The target is an EF hand family protein from Histomonas meleagridis.

Target sequence: MGNSESNSNSESVLDGNINPEYLKKLHEQGIKFTSQEIIHLVNKYRELAGTEDLGGDGRIDEEEFITKMKIPNEKIGKIMYKMLDSDGNGTLDFNEFITGLNNFLPEAPIEEKAHLCFRAYDSDGSGTISKEEIRSMVEISLENNQLMSMDDEHLDKLIADVFEEYDKDGTGELTEDEFLELMKKAPNVLDIFEIDVAALISES

Starting nanobody, numbered sequentially along the chain: EVQLVESGGGVVQPGGSLRLSCVASRINYILFEMAWYRQTPGNQRDWLATITLVDRTKYADSVKGRFTVSRDNAKNTVYLQMNSLRPEDTALYYCRDNVYGYWGQGTLVTVSS

Predicted structure:
């Protein structure tokens, strides 16, 4: 079922204009996009979801998301898609879409990025993230930063140090709270999950 | 290529303090394990301190208790706080990325009466 915007859908965004009351509502929710950015994102949502109805759930394909949002690294894009599609069903209305994208802005709080990232990696719903998943995240961050890969000995030592410090129960896995504390220490790891909406909109 | 840039060197009297900083030239570069070294003319670089991503530290005996390595990952910066400075601490101070082997150009510390 759609969201609150389906009740005023014809007035929300029309031909380059945005309903001031709808814009105010989005800003009260903490959405940081400007009115012009929102208008462009409406067009992206319609394109991705294959629907003109902003209040109805649209199916957003993972590969089309990566392509049309111009995410250059496919591995990063797949994780971002999981961060966006929290229920795993591939359907969102526009309000859910734009709220999710708000967390890919550089100014998004680290707590929200870490939460979404943790959930994307916790595919089995165990409430923990493993050494292998942390190792994978580090490897993706290194690849994105265009640095040489870290050799296995250094990477093994890094992962061992992280778990010795943050895995308080010695389970070999991190809880979400432990993961958040780690990400607060190393926030640059999560910078790979950012979209430059201005560059996307200005389209060259 | 990433460059490491040290700063904060200068001239100080014995017993004084200085705080050195080390930053990477690229803002999204992740500082994993970092170290401080120093070098006097005609000698090898001497290891002083190491700090891991998770703030685990080790120190050379010659500086233990006087020098403190720390990091602020939000600023992508590693620091060396040097207290109770002595004339023998006069040297060119370098930071090093222990994972990839990058060195900075160094910052000069002179301790003179």
């Amino acid at each position: 079922m759609g969201n609150s915007e389906s009740n005023s859908n014809s007035e929300s965004v029309l031909d380059g204009n945005i309903n001031p009351e709808y814009l105010k509502k989005l800003h009260e929710q903490g959405i940081k996009f400007t009115s012009q950015e929102i208008i462009h994102l409406v067009n992206k949502y319609r394109e991705l979801a294959g629907t003109e109805d902003l209040g109805g759930d649209g199916r957003i394909d993972e590969e089309e998301f990566i392509t049309k949002m111009k995410i250059p690294n496919e591995k990063i894009g797949k994780i971002m898609y999981k961060m966006l599609d929290s229920d795993g069903n591939g359907t969102l209305d526009f309000n859910e879409f734009i709220t999710g994208l708000n967390n890919f802005l550089p100014e998004a709080p680290i707590e929200e990025k870490a939460h979404l990232c943790f959930r994307a990696y916790d595919s089995d719903g165990s409430g923990t993230i493993s050494k292998e998943e942390i190792r994978s995240m580090v490897e993706i961050s290194l690849e994105n930063n265009q640095l040489m890969s870290m050799d296995d000995e250094h990477l093994d030592k890094l992962i061992a140090d992280v778990f010795e410090e943050y895995d308080k129960d010695g389970t070999g896995e991190l809880t979400e709270d432990e993961f958040l504390e780690l990400m607060k220490k190393a926030p640059n790891v999560l910078d790979i999950f950012e979209i430059d909406v201005a560059a996307l909109i200005s389209e060259s | 290529e990433v460059q490491l840039v040290e700063s904060g060197g200068g001239v100080v009297q014995p017993g004084g303090s200085l705080r050195l900083s080390c930053v990477a030239s690229r803002i999204n570069y992740i500082l994993f394990e970092m170290a401080w070294y120093r070098q006097t003319p005609g000698n090898q670089r001497d290891w002083l301190a190491t700090i891991t991503l998770v703030d685990r530290t080790k120190y050379a005996d010659s500086v233990k208790g006087r020098f403190t390595v720390s990091r602020d990952n939000a600023k992508n910066t590693v620091y060396l706080q040097m207290n109770s400075l002595r004339p023998e601490d006069t040297a060119l101070y370098y930071c090093r990325d222990n994972v990839y082997g990058y060195w900075g150009q160094g910052t000069l510390v002179t301790v003179s009466s």

All structures and effects described here were computed, the effects being judged at the predicted interface, and none was measured.

Predicted binding worsened sharply with Ile30His + Phe32Arg, two swaps in CDR1. In the parent, Ile30 lay against Asn188 and Val189 of the target, and Phe32 rested on the target's Leu142, Met150 and Leu158. The mutant could not be placed reliably on the target. A charged arginine is a poor partner for such a nonpolar patch, which may have contributed, although the histidine could also have been responsible.

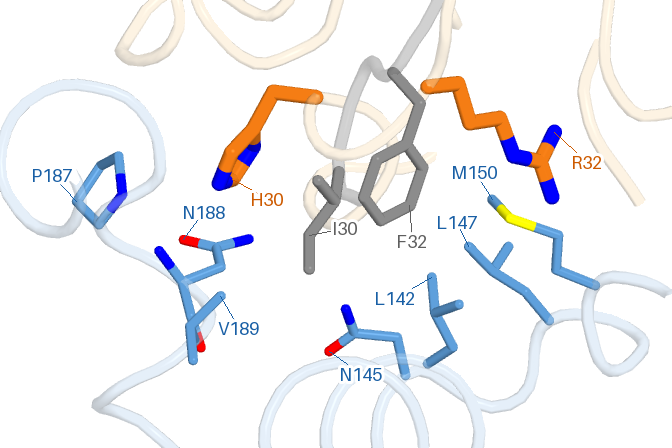
Ile30His + Phe32Arg near target Leu142, Met150, Asn188 and Val189, with old side chains in gray, new ones in orange and target residues in blue. Only one of the repeated predictions is pictured each time, with dashes for its possible hydrogen bonds; a bond that most other predictions lack is treated as absent in the text.

With Ile27Gln + Asn28Ser + Thr52Trp, the modelled association with the target seemed to deteriorate greatly. In CDR1, Ile27 had only grazed the target's Asn188, while Asn28 lay against the target's Asn145 and hydrogen-bonded to it through the binder's backbone. Thr52, in CDR2, had been just within reach of target Asp161. No dependable arrangement emerged for the mutant. Serine can make the same backbone bond, so the old contacts offered no clear explanation, though the bulky tryptophan may have been hard to accommodate.

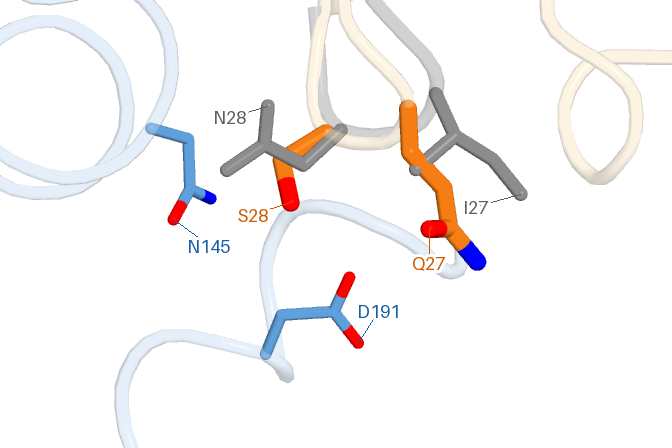
Asn28Ser and Ile27Gln, shown with target Asn145 and Asp191.

Tyr29Ala + Leu53Ile + Asp55Arg was predicted to be a strongly affinity-reducing change. Tyr29 of CDR1 had scarcely met the target's Asn188, but the CDR2 residues were well engaged: Leu53 sat against target Leu158 and Ala186, and Asp55 formed a salt bridge with target Lys185. The mutant's position was uncertain. Arginine would turn that attraction into repulsion, and isoleucine moves the side-chain branch closer to the backbone, so either might have disturbed the fit.

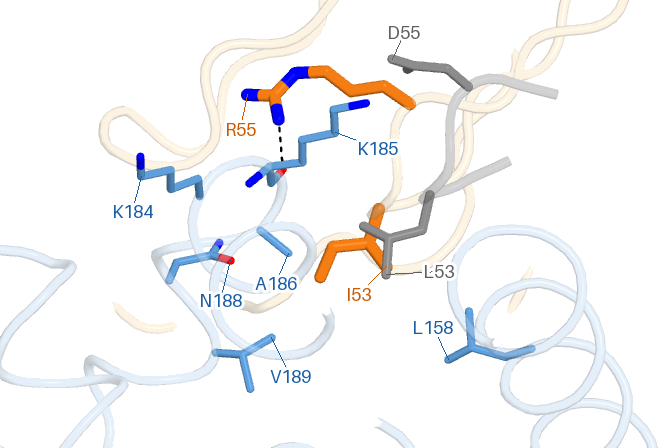
Leu53Ile and Asp55Arg beside target Leu158, Lys185 and Ala186.

Computed binding worsened with Ile27Leu + Arg56Ile + Tyr100Ile. Arg56 of CDR2 had formed salt bridges with the target's Asp161 and Glu164, whereas isoleucine merely leaned on Asp161. In CDR3, Ile100 still touched target Met148, as the tyrosine had, and Leu27 made no consistent contact. Elsewhere, the binder's Phe32 exchanged target Met150 for Val138, Leu53 lost target Leu158, and framework Asn73 no longer rested on target Lys185. The binder's Lys58 also came close to the like-charged Lys157 of the target. The lost salt bridges were a plausible cause, though not an isolated one.

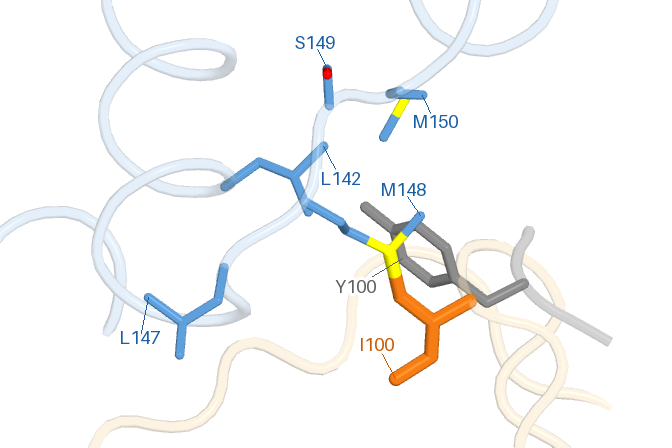
Tyr100Ile beside target Leu142, Met148 and Met150.

With Tyr29Met + Asp55Leu + Tyr100Ala, the predicted association seemed to weaken, and the mutant had no well-defined position on the target. Leucine could not replace the salt bridge from Asp55 to target Lys185, and alanine offered little of the surface that Tyr100 had laid against target Met148. Either loss might have mattered more than replacing the peripheral Tyr29.

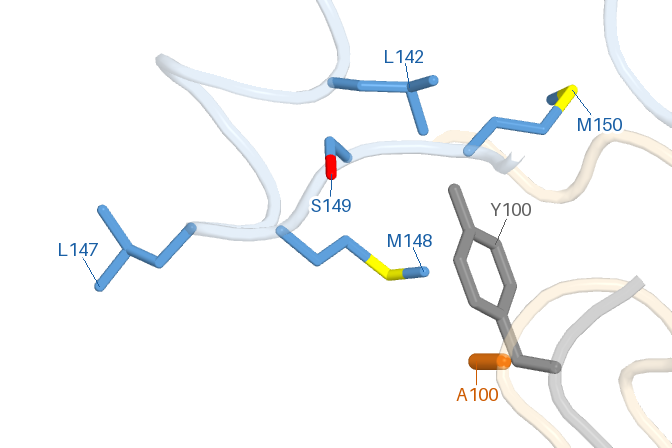
Tyr100Ala with the target segment from Leu147 to Met150.

In the modelled complex, Tyr29His + Glu33Asp + Arg56Glu reduced affinity substantially. Glu33 of CDR1 had paired with the target's Lys157, Arg56 had paired with its Asp161 and Glu164, and Tyr29 had made only glancing contact. The mutant could not be positioned with confidence. Aspartate preserved the charge at 33, but glutamate at 56 reversed the charge facing an acidic stretch of target helix, making repulsion there a reasonable suspect.

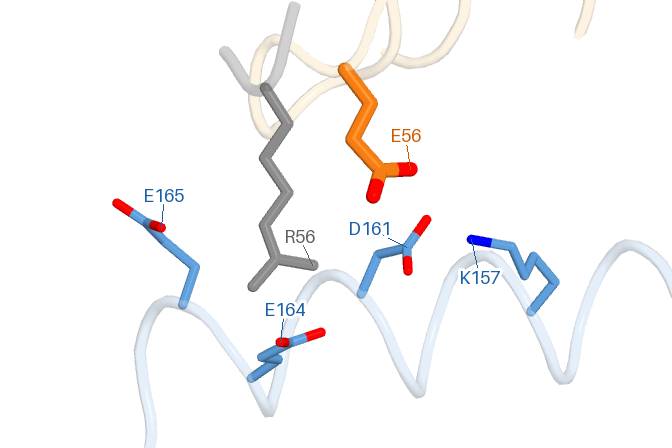
Arg56Glu near target Lys157, Asp161, Glu164 and Glu165.

Binding was predicted to worsen with Tyr100Asp alone. The tyrosine ring had rested on Met148 in a target loop, and without it no reliable complex was obtained. A short, charged side chain probably could not cover the methionine and would be costly to shield from water.

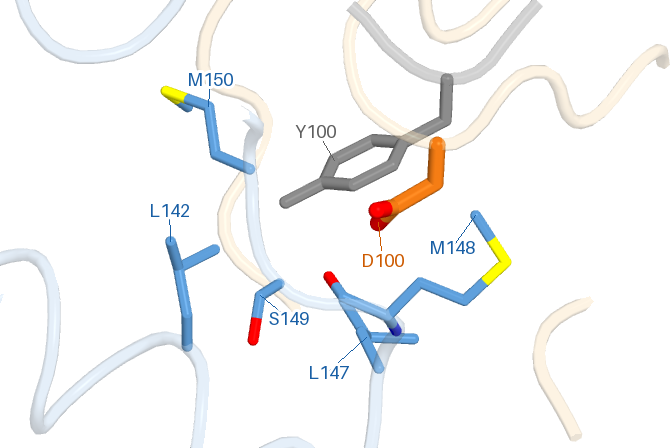
Tyr100Asp beside target Leu142, Met148 and Met150.

With Leu53Val, the computed association seemed to deteriorate severely. Leucine had reached the target's Leu158 and Ala186, but the valine mutant found no convincing placement. Because both residues are nonpolar, the result suggested that this site required reach and shape as well as hydrophobicity. Valine is shorter and branches next to the backbone, like the isoleucine tried earlier.

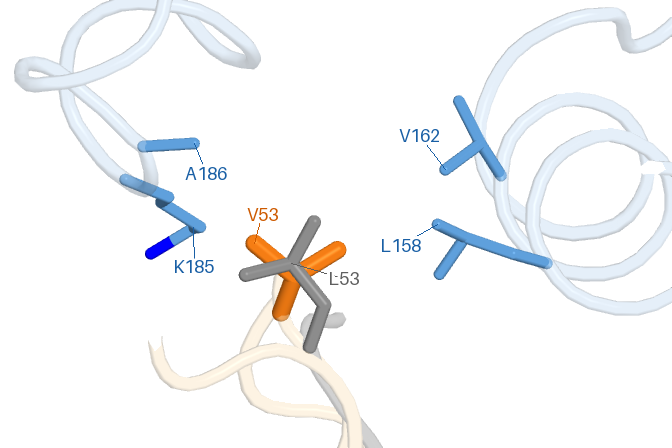
Leu53Val among target Leu158, Val162, Lys185 and Ala186.

Glu33Asp on its own was predicted to be an affinity-enhancing change. The shorter acid kept the salt bridge to target Lys157, despite lying near the like-charged Asp161 of the target. The binder's Arg56 gained a salt bridge to target Glu165, while Ile30 lost its packing against target Val189 and Asn73 its packing against target Lys185. A small adjustment of the interface may therefore have favored the charge pairs. This mutant became the parent, and its result suggested that the earlier triple mutant containing Asp33 had suffered from its other swaps.

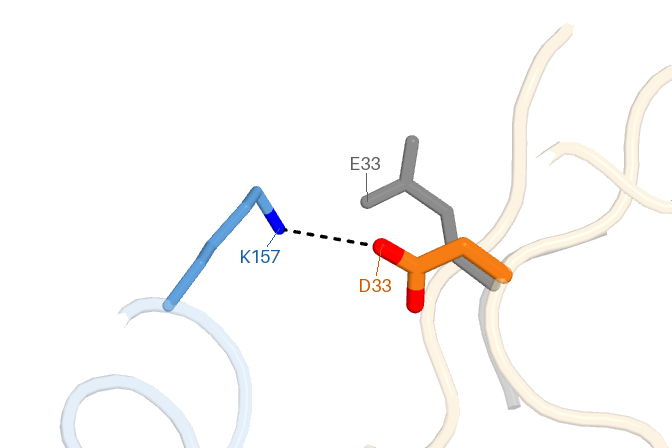
Glu33Asp opposite target Lys157.

Modelled binding worsened markedly with Val54Trp + Asp55Thr. Val54 of CDR2 had fitted against Asp161, Val162 and Glu165 on a target helix, and Asp55 had paired with target Lys185. The mutant's placement was unresolved. Tryptophan may have been too large for the valine's space, and threonine lacked the charge for a salt bridge, but the two effects could not be separated.

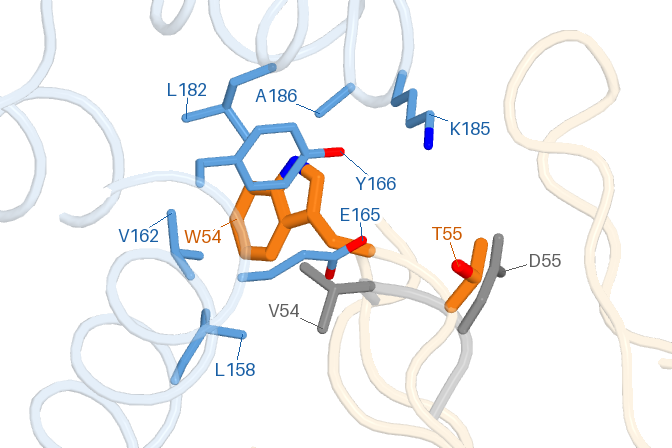
Val54Trp + Asp55Thr near target Val162, Glu165, Tyr166 and Lys185.

With Ile30Val + Phe32Ala + Tyr100Trp, the predicted association seemed to improve, and the binder shifted on the target. Ile30 had been lying against target Asn145 with a backbone hydrogen bond to Gln146, and Phe32 had covered target Leu142, Met150 and Leu158. Neither smaller replacement kept a consistent contact. Where tyrosine had packed only against Met148, however, Trp100 spread over the target's Leu142, Met148, Ser149 and Met150 and hydrogen-bonded to the Ser149 backbone. The binder's Ile27, Leu31 and Leu53 gained contacts with target Met148, Leu142 and Lys185, respectively. The indole apparently took over part of the patch vacated by Phe32, so the swaps may have worked together. All three were carried into the new parent.

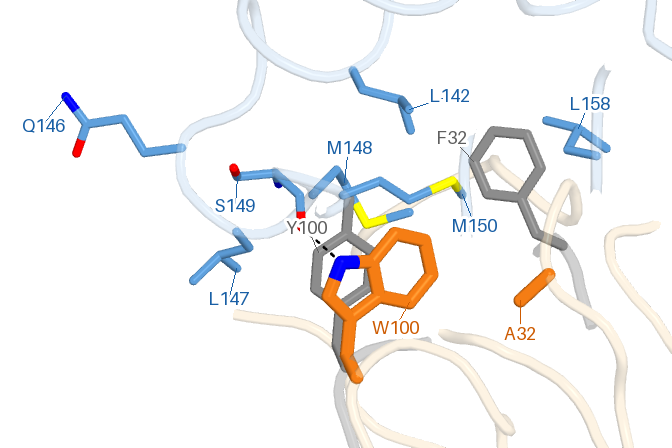
Tyr100Trp and Phe32Ala around target Leu142, Met148, Ser149, Met150 and Leu158.

Tyr29Leu + Trp100Leu was computed to be a strongly affinity-reducing change, and it left the binder without a trustworthy position. Tyr29 had only brushed the target's Met148, whereas Trp100 had covered the loop containing it. Leucine has neither the broad face of the indole nor its hydrogen-bond donor. Position 100 was thus the likelier source of the loss, in keeping with the other nonaromatic replacements tried there.

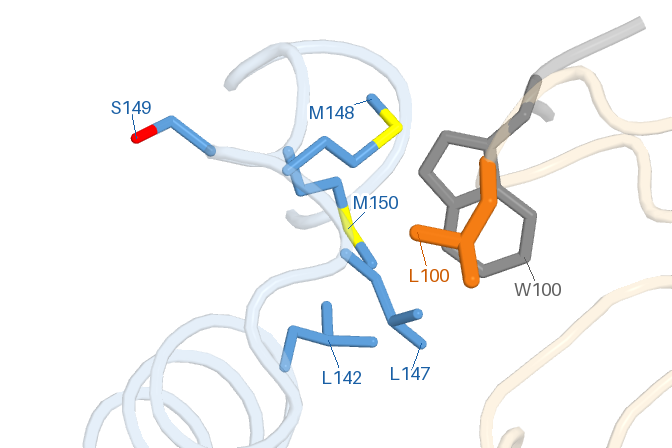
Trp100Leu beside target Leu142, Met148, Ser149 and Met150.

Predicted binding worsened greatly with Asp33Ser. The swap removed an unfavorable approach to target Asp161, but also the salt bridge to target Lys157, and the mutant had no reliable docking position. Since both glutamate and aspartate had supported a complex, the negative charge seemed to be worth more than the nearby repulsion cost.

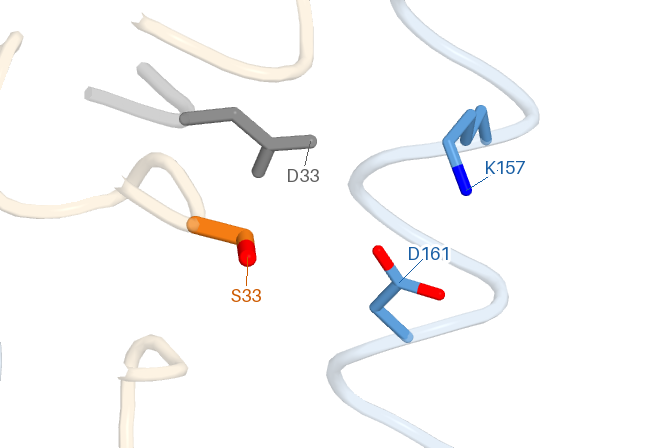
Asp33Ser near target Lys157 and Asp161.

With Asn28Gly + Leu53Phe, the modelled association seemed to strengthen. Asn28 had by now been resting on and hydrogen-bonding to target Asn188, and glycine kept only faint contacts in that region. Phe53 retained the leucine's contacts with target Leu158, Lys185 and Ala186, extended to Val162 and Leu182, and made a backbone hydrogen bond to Lys185. The binder's Arg26 gained contact with target Met148 and a hydrogen bond to the Gln146 backbone. Its Ile27 moved from target Met148 to Asn188, and its Val54 gave up target Val162. Fuller occupation of the nonpolar pocket would fit the loss seen with valine at 53, although glycine might also have helped by letting CDR1 rearrange. Both swaps were kept in the parent.

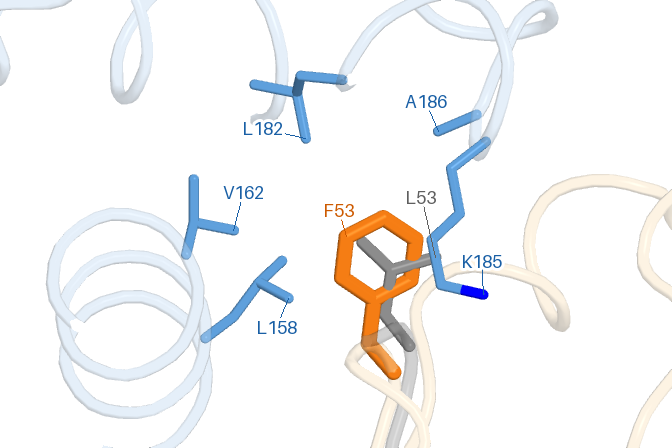
Leu53Phe among target Leu158, Val162, Leu182, Lys185 and Ala186.

Leu31Phe + Val54Pro was predicted to lower affinity considerably. In CDR1, Phe31 kept the leucine's contacts with target Leu142 and Leu158 and added Val138, Ala186 and Val189. Pro54 kept target Glu165 but exchanged Asp161 for Tyr166 and Lys185. Meanwhile, the backbone hydrogen bonds from the binder's Phe53 to target Lys185 and from its Asn98 to target His154 disappeared. Proline may have distorted CDR2, or the larger ring may have displaced the binder. In either case, the wider contact did not compensate.

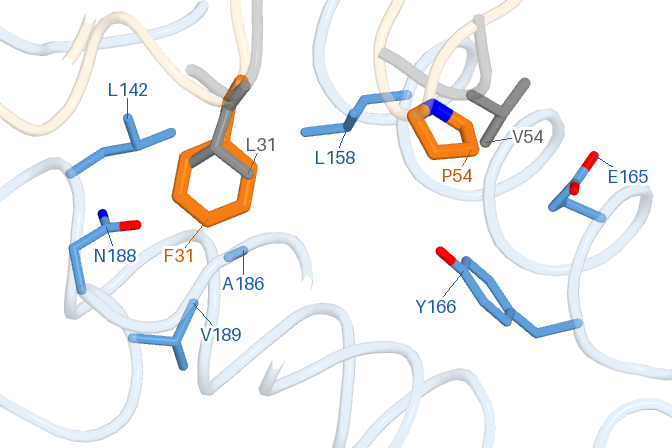
Leu31Phe + Val54Pro near target Leu142, Leu158, Glu165, Tyr166 and Val189.

The best design overall carried Asn28Gly + Ile30Val + Phe32Ala + Glu33Asp + Leu53Phe + Tyr100Trp. It had a confidently modelled interface and was predicted to bind far better than the starting nanobody.

Final sequence: EVQLVESGGGVVQPGGSLRLSCVASRIGYVLADMAWYRQTPGNQRDWLATITFVDRTKYADSVKGRFTVSRDNAKNTVYLQMNSLRPEDTALYYCRDNVWGYWGQGTLVTVSS

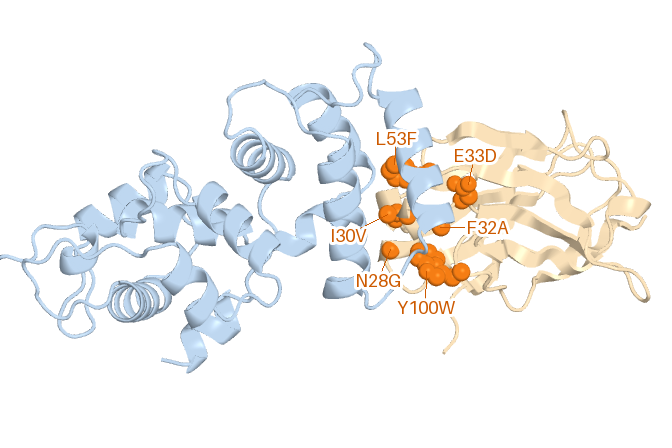
The final complex, with the target in pale blue, the binder in pale orange and side chains that differ from the start as orange spheres.

For this target, the predictions favored a large aromatic side chain at each of two binder positions: phenylalanine at 53, in the pocket formed by target Leu158, Val162, Leu182 and Ala186, and tryptophan at 100, over the target loop from Met148 to Met150. Binder Leu31, Val54 and Val99 supplied further packing, and small residues at 28, 30 and 32 were accepted alongside the aromatic swaps. Around this core, the predictions favored complementary charges: an acid at 33, preferably aspartate, for target Lys157, aspartate at 55 for target Lys185, and arginine at 56 for target Glu164 and Glu165.

The predictions argued against removing or reversing those charges, shortening the side chain at 53, or placing a nonaromatic residue at 100, although the evidence for 55 and 56 came only from combined swaps. Also disfavored, again only in combinations, were arginine at 32, tryptophan or proline at 54, and extra bulk at 31 when it came with the loss of backbone hydrogen bonds to the target.